# A nanobody at the helical face of FliT

The flagellar protein FliT from Gallaecimonas poses a problem of mixed chemistry. At this site, its helices set small nonpolar side chains beside hydrogen-bonding groups and positively charged arginines, with a proline-containing loop at one edge. A binder must cover the nonpolar surface while finding partners for the polar groups around it.

The target sequence, possibly one domain of the protein: MTPPLKVQIDALARTLLASAKAREWLALARHDQTTAKLLDSLKPVPAELTAALANLKRAHQEAMALAEAEKQRLSGQINHVRDNQEGLRAYRQMEEIA

The starting binder, a 123-residue nanobody: QVQLVESGGGLVQAGGSLRLSCTASGRTENIAVVAWFRQAPGKERDRVSAIIWIDGFTWYHDSVKGRFTISRDNAKNTVYLQMNSLKPEDTAVYYCAAGEDPLWESESDFDYWGQGTQVTVSS

Predicted structure:
Amino acid sequence: MTPPLKVQIDALARTLLASAKAREWLALARHDQTTAKLLDSLKPVPAELTAALANLKRAHQEAMALAEAEKQRLSGQINHVRDNQEGLRAYRQMEEIA
Amino acid sequence: QVQLVESGGGLVQAGGSLRLSCTASGRTENIAVVAWFRQAPGKERDRVSAIIWIDGFTWYHDSVKGRFTISRDNAKNTVYLQMNSLKPEDTAVYYCAAGEDPLWESESDFDYWGQGTQVTVSS
């Protein structure tokens, strides 16, 4: 018989990864906080939960990697805009002629 | 903000069936779990069934297993509880609850609650 807590840990793992894939960053942050609270409540770790917690750790790591990749992508886009201000310069030149 | 509205309760004879509906509105994209609870007169509110939104995994209290079926319709943001082979002991107010984390250990795991629908099973 699968303990109810094991089922909930597995669901949390799936939900973490799904939130990251959907780019739902506020939801991911909430689930990360819930994960931390859950892990604190499980010291010492019951032996029957070892596999579920390993799966949770893997899903959590993958979710964080997705968040980091999105951060890097957005940083690159922001830097590109900041490095290229030709439109702003052209607009300022037009204002000076008037 | 999520609003939950239950419907489908009523009076039914023992052995009969009812289908409860719970329709969610508002910011429903963050729902991770929906559950049904029930509270019989003079009793504490107790878990009946739960469904995990992302993959449809279902859980049932032993007292209803084999008689009740929880399901969902994603297009309608609606969760159903099909209640078959009803007994007088199933008489209760049934509540729909939703949580943003996939936990259903206690009432405190749920962020949003409906106002309840009465189910009465007569002998």

Numbering is sequential along each chain and follows no antibody scheme. Residues named here with numbers below 45 are FliT's, and the rest are the nanobody's. All structures and effects come from computation, not from experiment.

Initially, the nanobody's CDR2 loop lies against Val7, Ala11, Arg14 and Ala18 of FliT, while CDR3 spans the surface from Gln8 to Arg30 and Thr34. Each variant is compared with its parent, the best design up to that point.

## E105S

For E105S, the model expects binding to rise. Glu105 in CDR3 hydrogen-bonds to the target's Gln8. Serine keeps such a bond and adds one involving the backbone, while neighboring Trp104 gains contact with Pro3. The shorter side chain may let the loop settle closer. This variant becomes the parent.

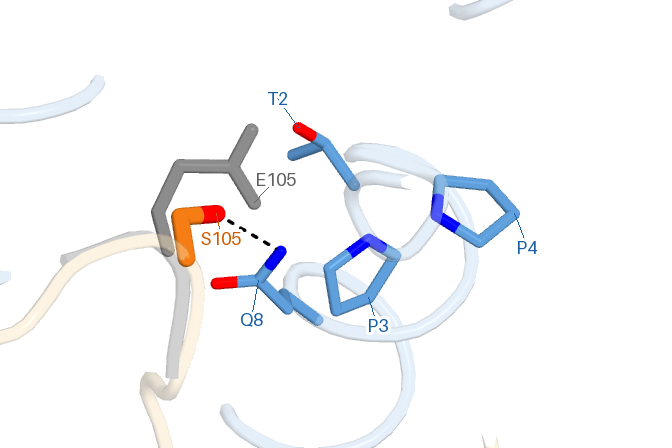
E105S near the target's Pro3 and Gln8, with the old side chain in gray, the new in orange and target residues in blue. Each close-up shows one of several predicted models, with close polar atoms joined by dashes; only those that persist from model to model count as bonds in the text.

## D55I+F57G+D111F

Modeling suggests that, upon D55I+F57G+D111F, the binder loses much of its affinity. In the parent, Asp55 in CDR2 forms a salt bridge with Arg14, Asp111 in CDR3 forms one with Arg30, and Phe57 rests against Val7 and Arg14. The variant discards both charges and the ring, and it cannot be placed reliably on FliT. The individual effects cannot be separated.

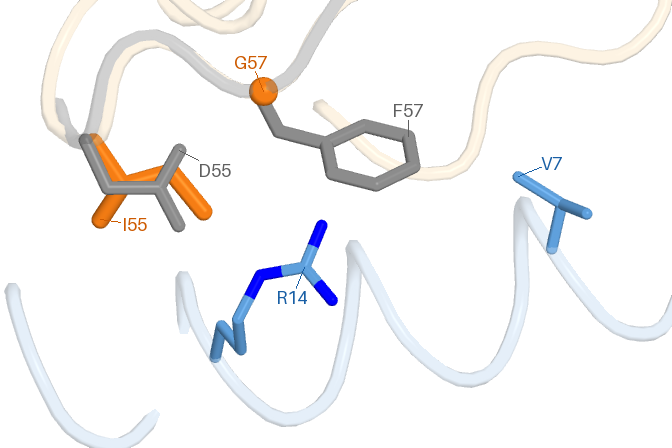
D55I and F57G, overlaid on the parent's pose beside the target's Val7 and Arg14.

## P102T

The computed verdict on P102T is a probable large loss in affinity. Pro102 in CDR3 nestles against the target's Ala11, Leu12 and Thr15, whereas the threonine variant finds no dependable binding position. Proline offers a compact nonpolar ring and restrains the backbone, and threonine plausibly fails to replace either property.

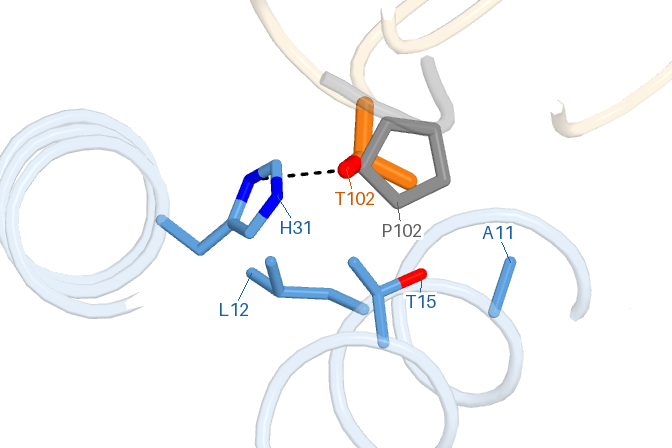
P102T beside the target's Ala11, Leu12 and Thr15.

## I54L

For I54L, the model expects stronger binding. Ile54 in CDR2 touches the target's Thr15 and Ala18, while leucine touches Arg14 and Ala18. Leu103 in CDR3 also gains contact with Gln8. Branching one carbon farther from the backbone may suit the hydrocarbon stem of the arginine. Leu54 joins Ser105 in the parent.

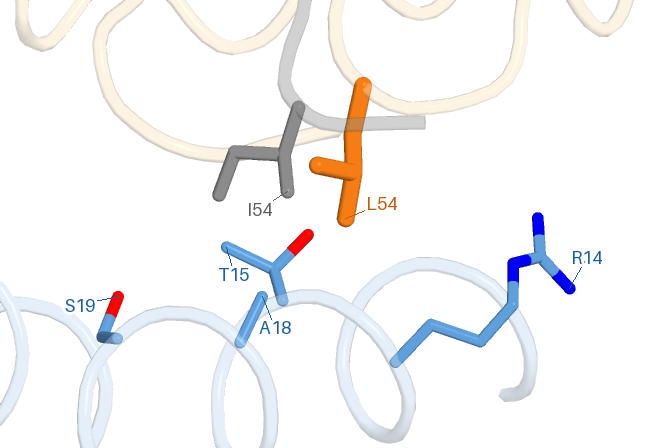
I54L beside the target's Arg14, Thr15 and Ala18.

## L54P+D101E+D111V

Modeling suggests that L54P+D101E+D111V costs the binder a great deal of affinity. Pro54 keeps Ala18 but lets go of Arg14. In CDR3, Glu101 retains the aspartate's hydrogen bonds to His31 and Thr34 but not its salt bridge to Arg30, and Val111 cannot pair with that arginine either.

Glu100 also loses its close fit against Arg30, Ser105 its bond to Gln8, and Trp59 its contact with Pro4. New contacts with Arg14 and Ala11 apparently do not compensate. Disruption around Arg30 is a likely contributor.

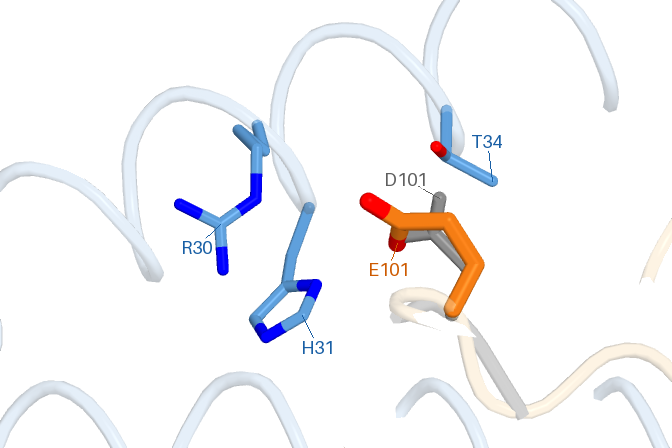
D101E beside the target's Arg30, His31 and Thr34.

## L103H

The prediction for L103H is a steep fall in affinity. Leu103 in CDR3 lies between the target's Gln8 and Thr34, and with histidine the model reaches no convincing complex. Although both neighbors are polar, leucine presumably fits their carbon surfaces better than a flat, polar ring does.

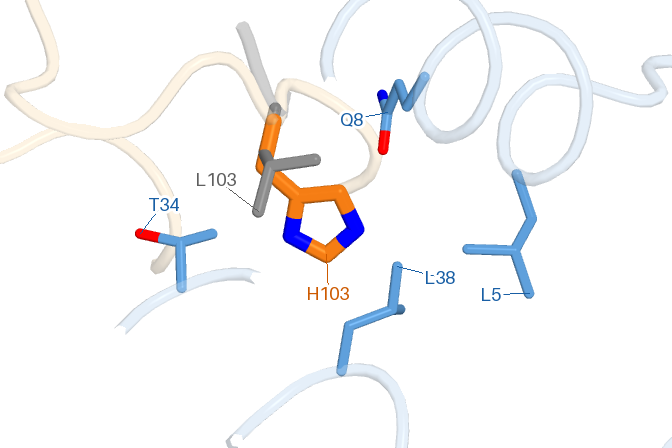
L103H beside the target's Gln8, Thr34 and Leu38.

## W59F+W104F+D111E

For W59F+W104F+D111E, the model expects binding to weaken greatly. Both tryptophans touch the target's Pro3, and neither phenylalanine does. Phe59 in CDR2 meets Pro4 and Val7, while Phe104 keeps Val7, Gln8 and the backbone hydrogen bond to Gln8. Despite its conserved charge, Glu111 makes no lasting contact, and Asp101 also parts from Arg30. Losses at either end of the site could be responsible.

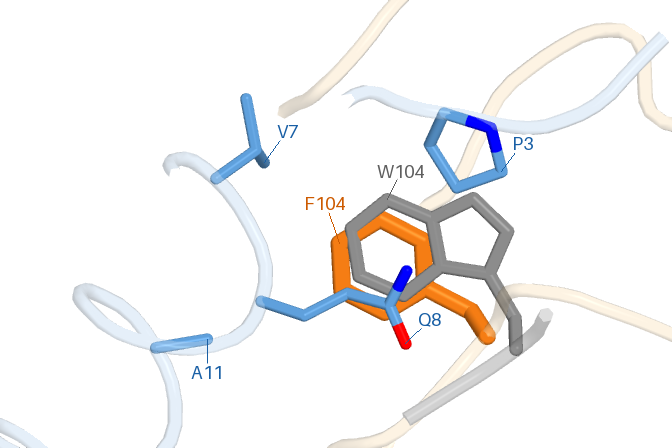
W104F beside the target's Pro3, Val7 and Gln8.

## D101E

Modeling suggests that, with D101E alone, the binder loses affinity. Glu101 still forms a salt bridge with the target's Arg30 and hydrogen bonds with His31 and Thr34. However, Asp111 loses its bridge to Arg30, and Glu100 no longer fits against that side chain. Asp55 gains contact with Arg14, evidently too little to compensate. One extra methylene seems enough to disturb the acids gathered around Arg30.

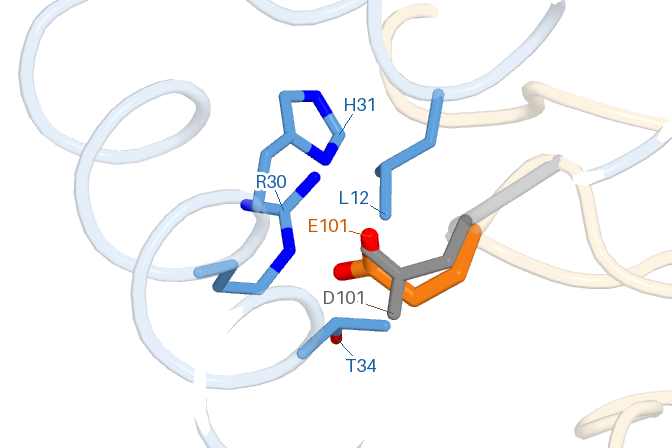
D101E beside the target's Leu12, Arg30, His31 and Thr34.

## W53L+F57K+W104Y

The computed reading of W53L+F57K+W104Y is a probable gain in affinity. Position 53 in CDR2 has no persistent target contact with either residue. Lys57 gives up the phenylalanine's contact with Val7 and brings a positive charge near Arg14, which is ordinarily unfavorable. Tyr104 also leaves Val7, but keeps Pro3, Gln8 and the backbone hydrogen bond.

These contacts do not explain the gain, and no single substitution can be credited. All three pass into the parent.

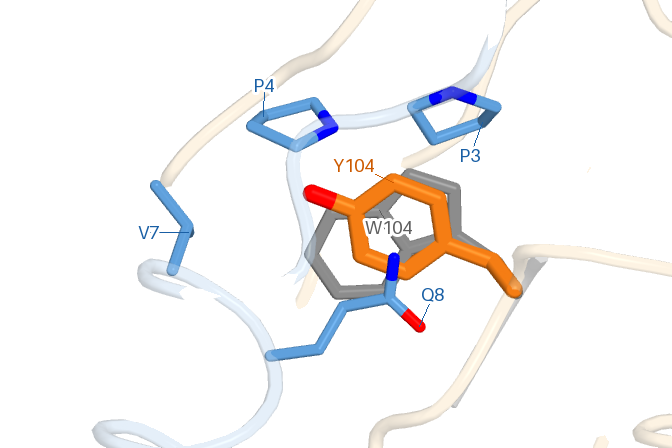
W104Y beside the target's Pro3, Val7 and Gln8.

## P102T+L103Y+Y104M

For P102T+L103Y+Y104M, the model expects a sharp drop in binding. The variant rewrites the CDR3 stretch that covers the target's Pro3, Gln8, Ala11, Leu12, Thr15 and Thr34, and no reliable arrangement emerges. P102T is damaging by itself, so the result reveals little about the other two substitutions.

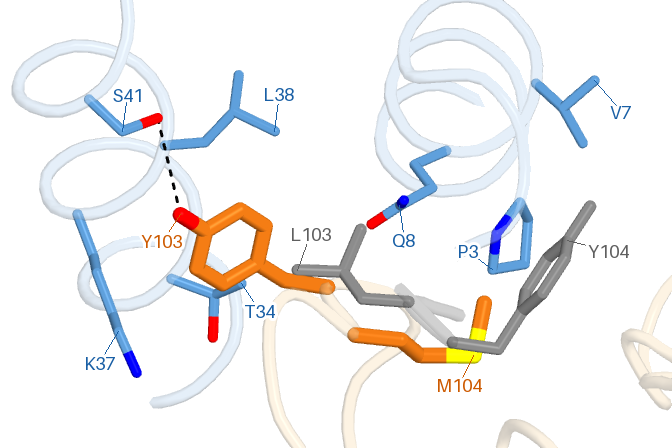
L103Y and Y104M near the target's Pro3, Gln8 and Thr34.

## P102E

Modeling suggests that, upon P102E, most of the binder's affinity is lost, and its position on FliT becomes uncertain. Glutamate would bring a charge to the largely nonpolar patch of Ala11, Leu12 and Thr15. As with threonine, losing the ring's fit and rigidity may be explanation enough.

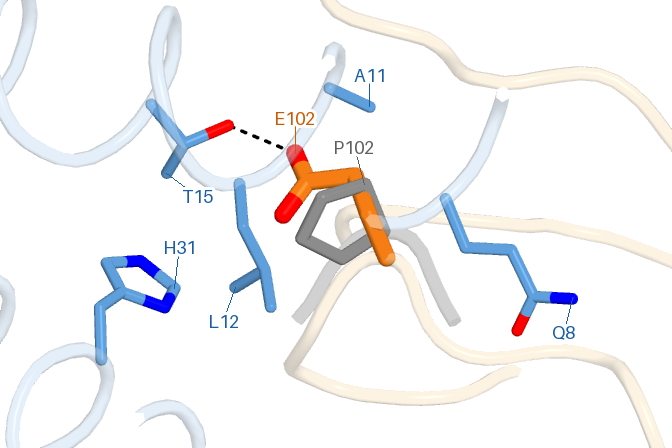
P102E beside the target's Ala11, Leu12 and Thr15.

## L54I+P102F+Y104W

The forecast for L54I+P102F+Y104W is a large loss in affinity, with no trustworthy complex. Positions 54, facing Arg14, and 104, facing Pro3 and Gln8, revert to residues that earlier parents accommodate. Suspicion therefore falls on Phe102, which is nonpolar but perhaps too bulky for the proline's place against Ala11, Leu12 and Thr15. The combination leaves this unproven.

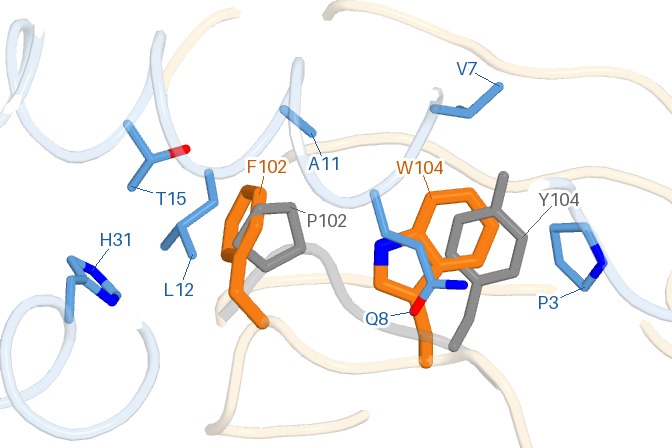
P102F and Y104W near the target's Pro3, Gln8, Ala11, Leu12 and Thr15.

## E100N+P102Q+Y104M

For E100N+P102Q+Y104M, the model expects far weaker binding. Asparagine lacks the charge that Glu100 uses to pair with the target's Arg30. Flexible chains also replace the proline against Ala11, Leu12 and Thr15 and the tyrosine against Pro3 and Gln8. The variant has no well-defined placement, and any of these changes could contribute.

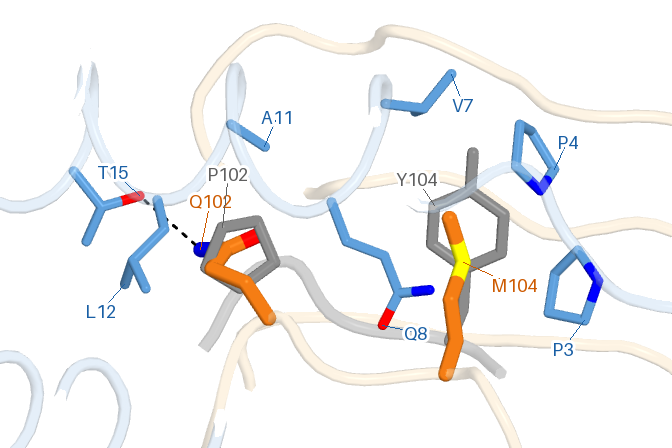
P102Q and Y104M near the target's Pro3, Gln8, Ala11, Leu12 and Thr15.

## P102K

Modeling suggests that P102K strips the binder of much of its affinity. Lysine, like glutamate, yields no credible complex in place of the proline's fit against Ala11, Leu12 and Thr15. Since positive, negative and neutral replacements all fare badly, the likely common cause is the missing ring.

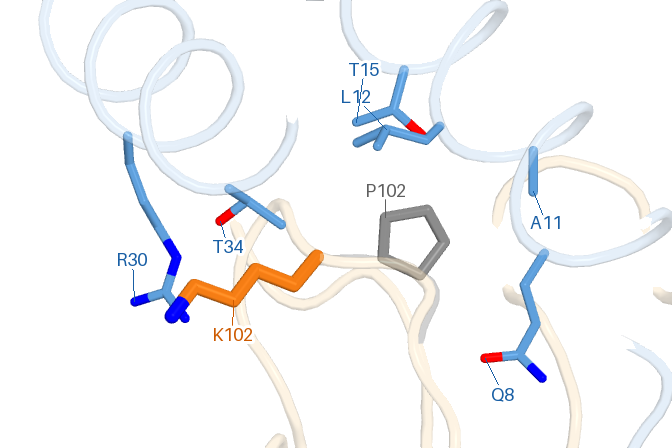
P102K, overlaid on the parent's pose beside the target's Ala11, Leu12 and Thr15.

## I52L+P102M+L103V

The computed outlook for I52L+P102M+L103V is a severe loss in affinity. In the parent, Ile52 in CDR2 and Pro102 both touch the target's Ala11, and Leu103 meets Gln8 and Thr34. All three replacements are nonpolar, yet the model cannot settle on a bound position. Shape and backbone restraint appear to matter beyond hydrophobicity, though no one substitution is isolated.

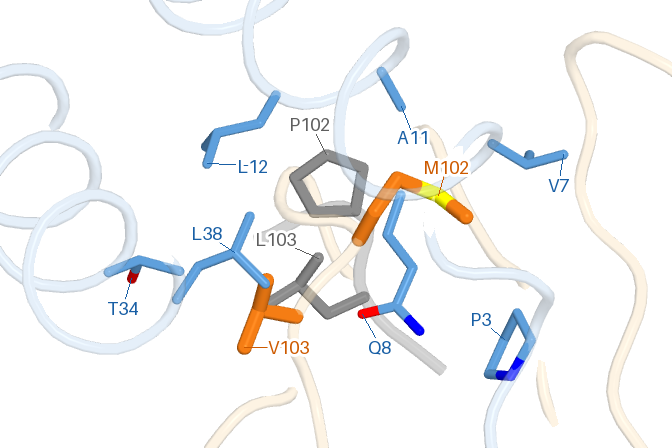
P102M and L103V near the target's Gln8, Ala11, Leu12 and Thr34.

## S105W

For S105W, the model expects binding to fall steeply. The serine's hydrogen bond to the target's Gln8 disappears, and tryptophan only grazes Thr2, Pro3 and Gln8. Trp59 also loses Pro3. The large ring seems to displace useful contacts without finding a seat of its own.

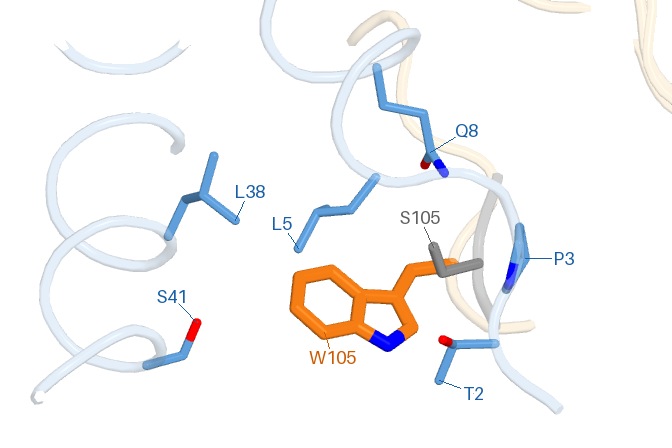
S105W beside the target's Thr2, Pro3 and Gln8.

## S105P

Modeling suggests that, upon S105P, affinity declines greatly, and the complex is left unresolved. Proline has neither a hydroxyl nor a backbone NH to offer the target's Gln8, and it may also bend the loop unfavorably. Small size alone is apparently insufficient here.

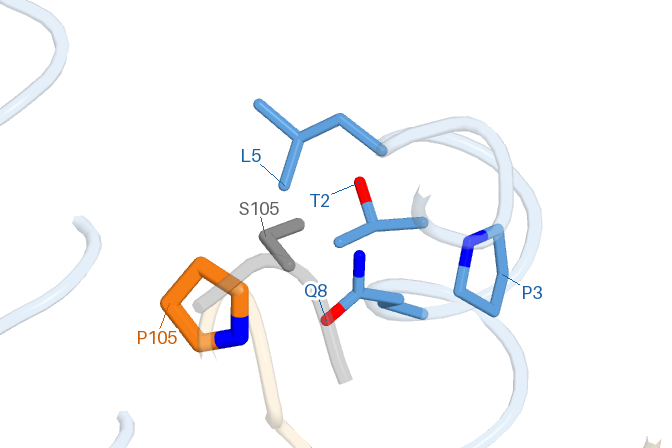
S105P beside the target's Pro3, Leu5 and Gln8.

## D111G

The prediction for D111G is a probable loss in affinity. Glycine removes the salt bridge to the target's Arg30, and Asp101 no longer lies snugly against that arginine. Asp111 may thus help hold Arg30 in place for the other acids.

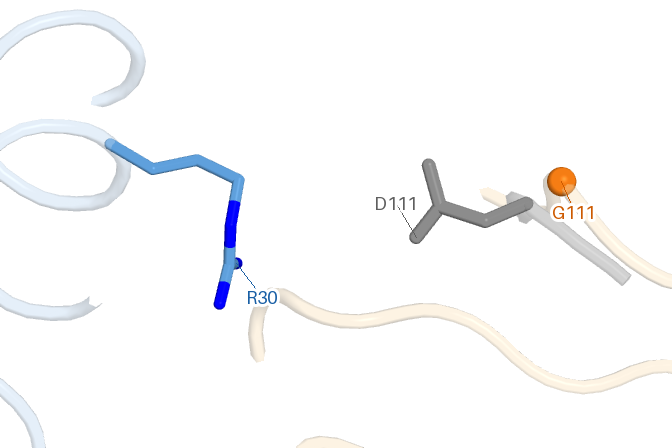
D111G beside the target's Arg30.

## D101G

For D101G, the model expects a large decline in binding. Asp101 supplies a salt bridge to the target's Arg30 and hydrogen bonds to His31 and Thr34, whereas glycine merely brushes His31. Asp111 loses its bridge as well. The penalty exceeds that of D111G, consistent with Asp101 anchoring this polar network.

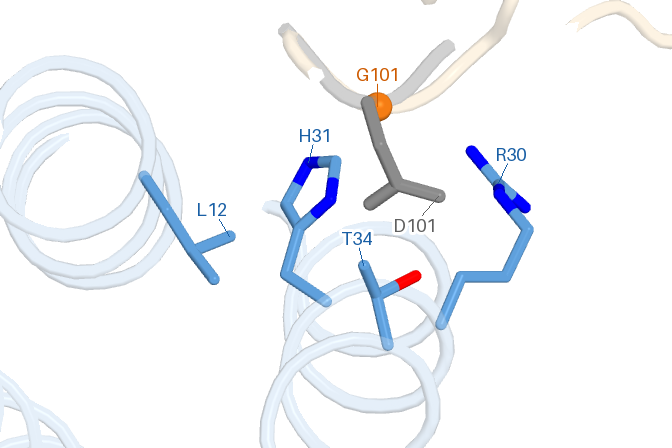
D101G beside the target's Arg30, His31 and Thr34.

## The resulting design

The best design overall carries W53L+I54L+F57K+W104Y+E105S. Its interface is modeled with confidence, and its predicted binding is far better than that of the starting nanobody.

Its sequence: QVQLVESGGGLVQAGGSLRLSCTASGRTENIAVVAWFRQAPGKERDRVSAIILLDGKTWYHDSVKGRFTISRDNAKNTVYLQMNSLKPEDTAVYYCAAGEDPLYSSESDFDYWGQGTQVTVSS

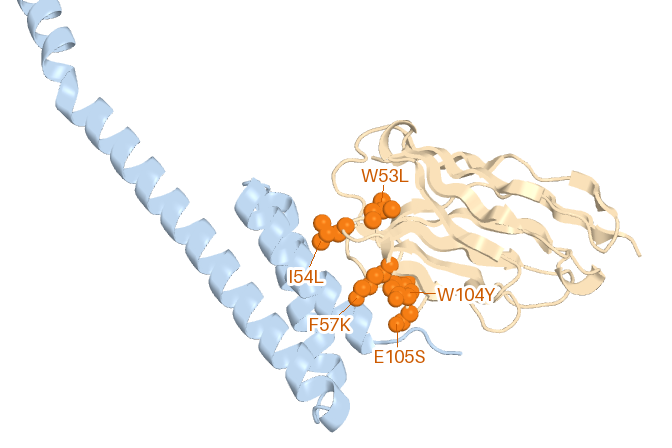
The final complex, with FliT in pale blue, the nanobody in pale orange and the side chains that differ from the start as orange spheres.

## What FliT asks of a binder

The predictions favor a CDR3 with Pro102 against the target's Ala11, Leu12 and Thr15, and Leu103 between Gln8 and Thr34. They favor acids at 100, 101 and 111 around Arg30, with the short aspartate at 101 also bonding to His31 and Thr34. Position 105 does best with a small hydrogen-bonding residue, serine, facing Gln8. Every parent has tryptophan or tyrosine at 104, with a backbone hydrogen bond to that same glutamine.

In CDR2, leucine is preferred to isoleucine at 54, beside the target's Arg14. Ile52 against Ala11, Asp55 paired with Arg14 and Trp59 over Pro3 and Pro4 complete the loop's main contacts, though none is tested alone. Leu53, Lys57 and Tyr104 are supported only as a set.

The predictions advise against replacing Pro102, lengthening Asp101, removing either aspartate that faces Arg30, or placing histidine at 103 or tryptophan or proline at 105.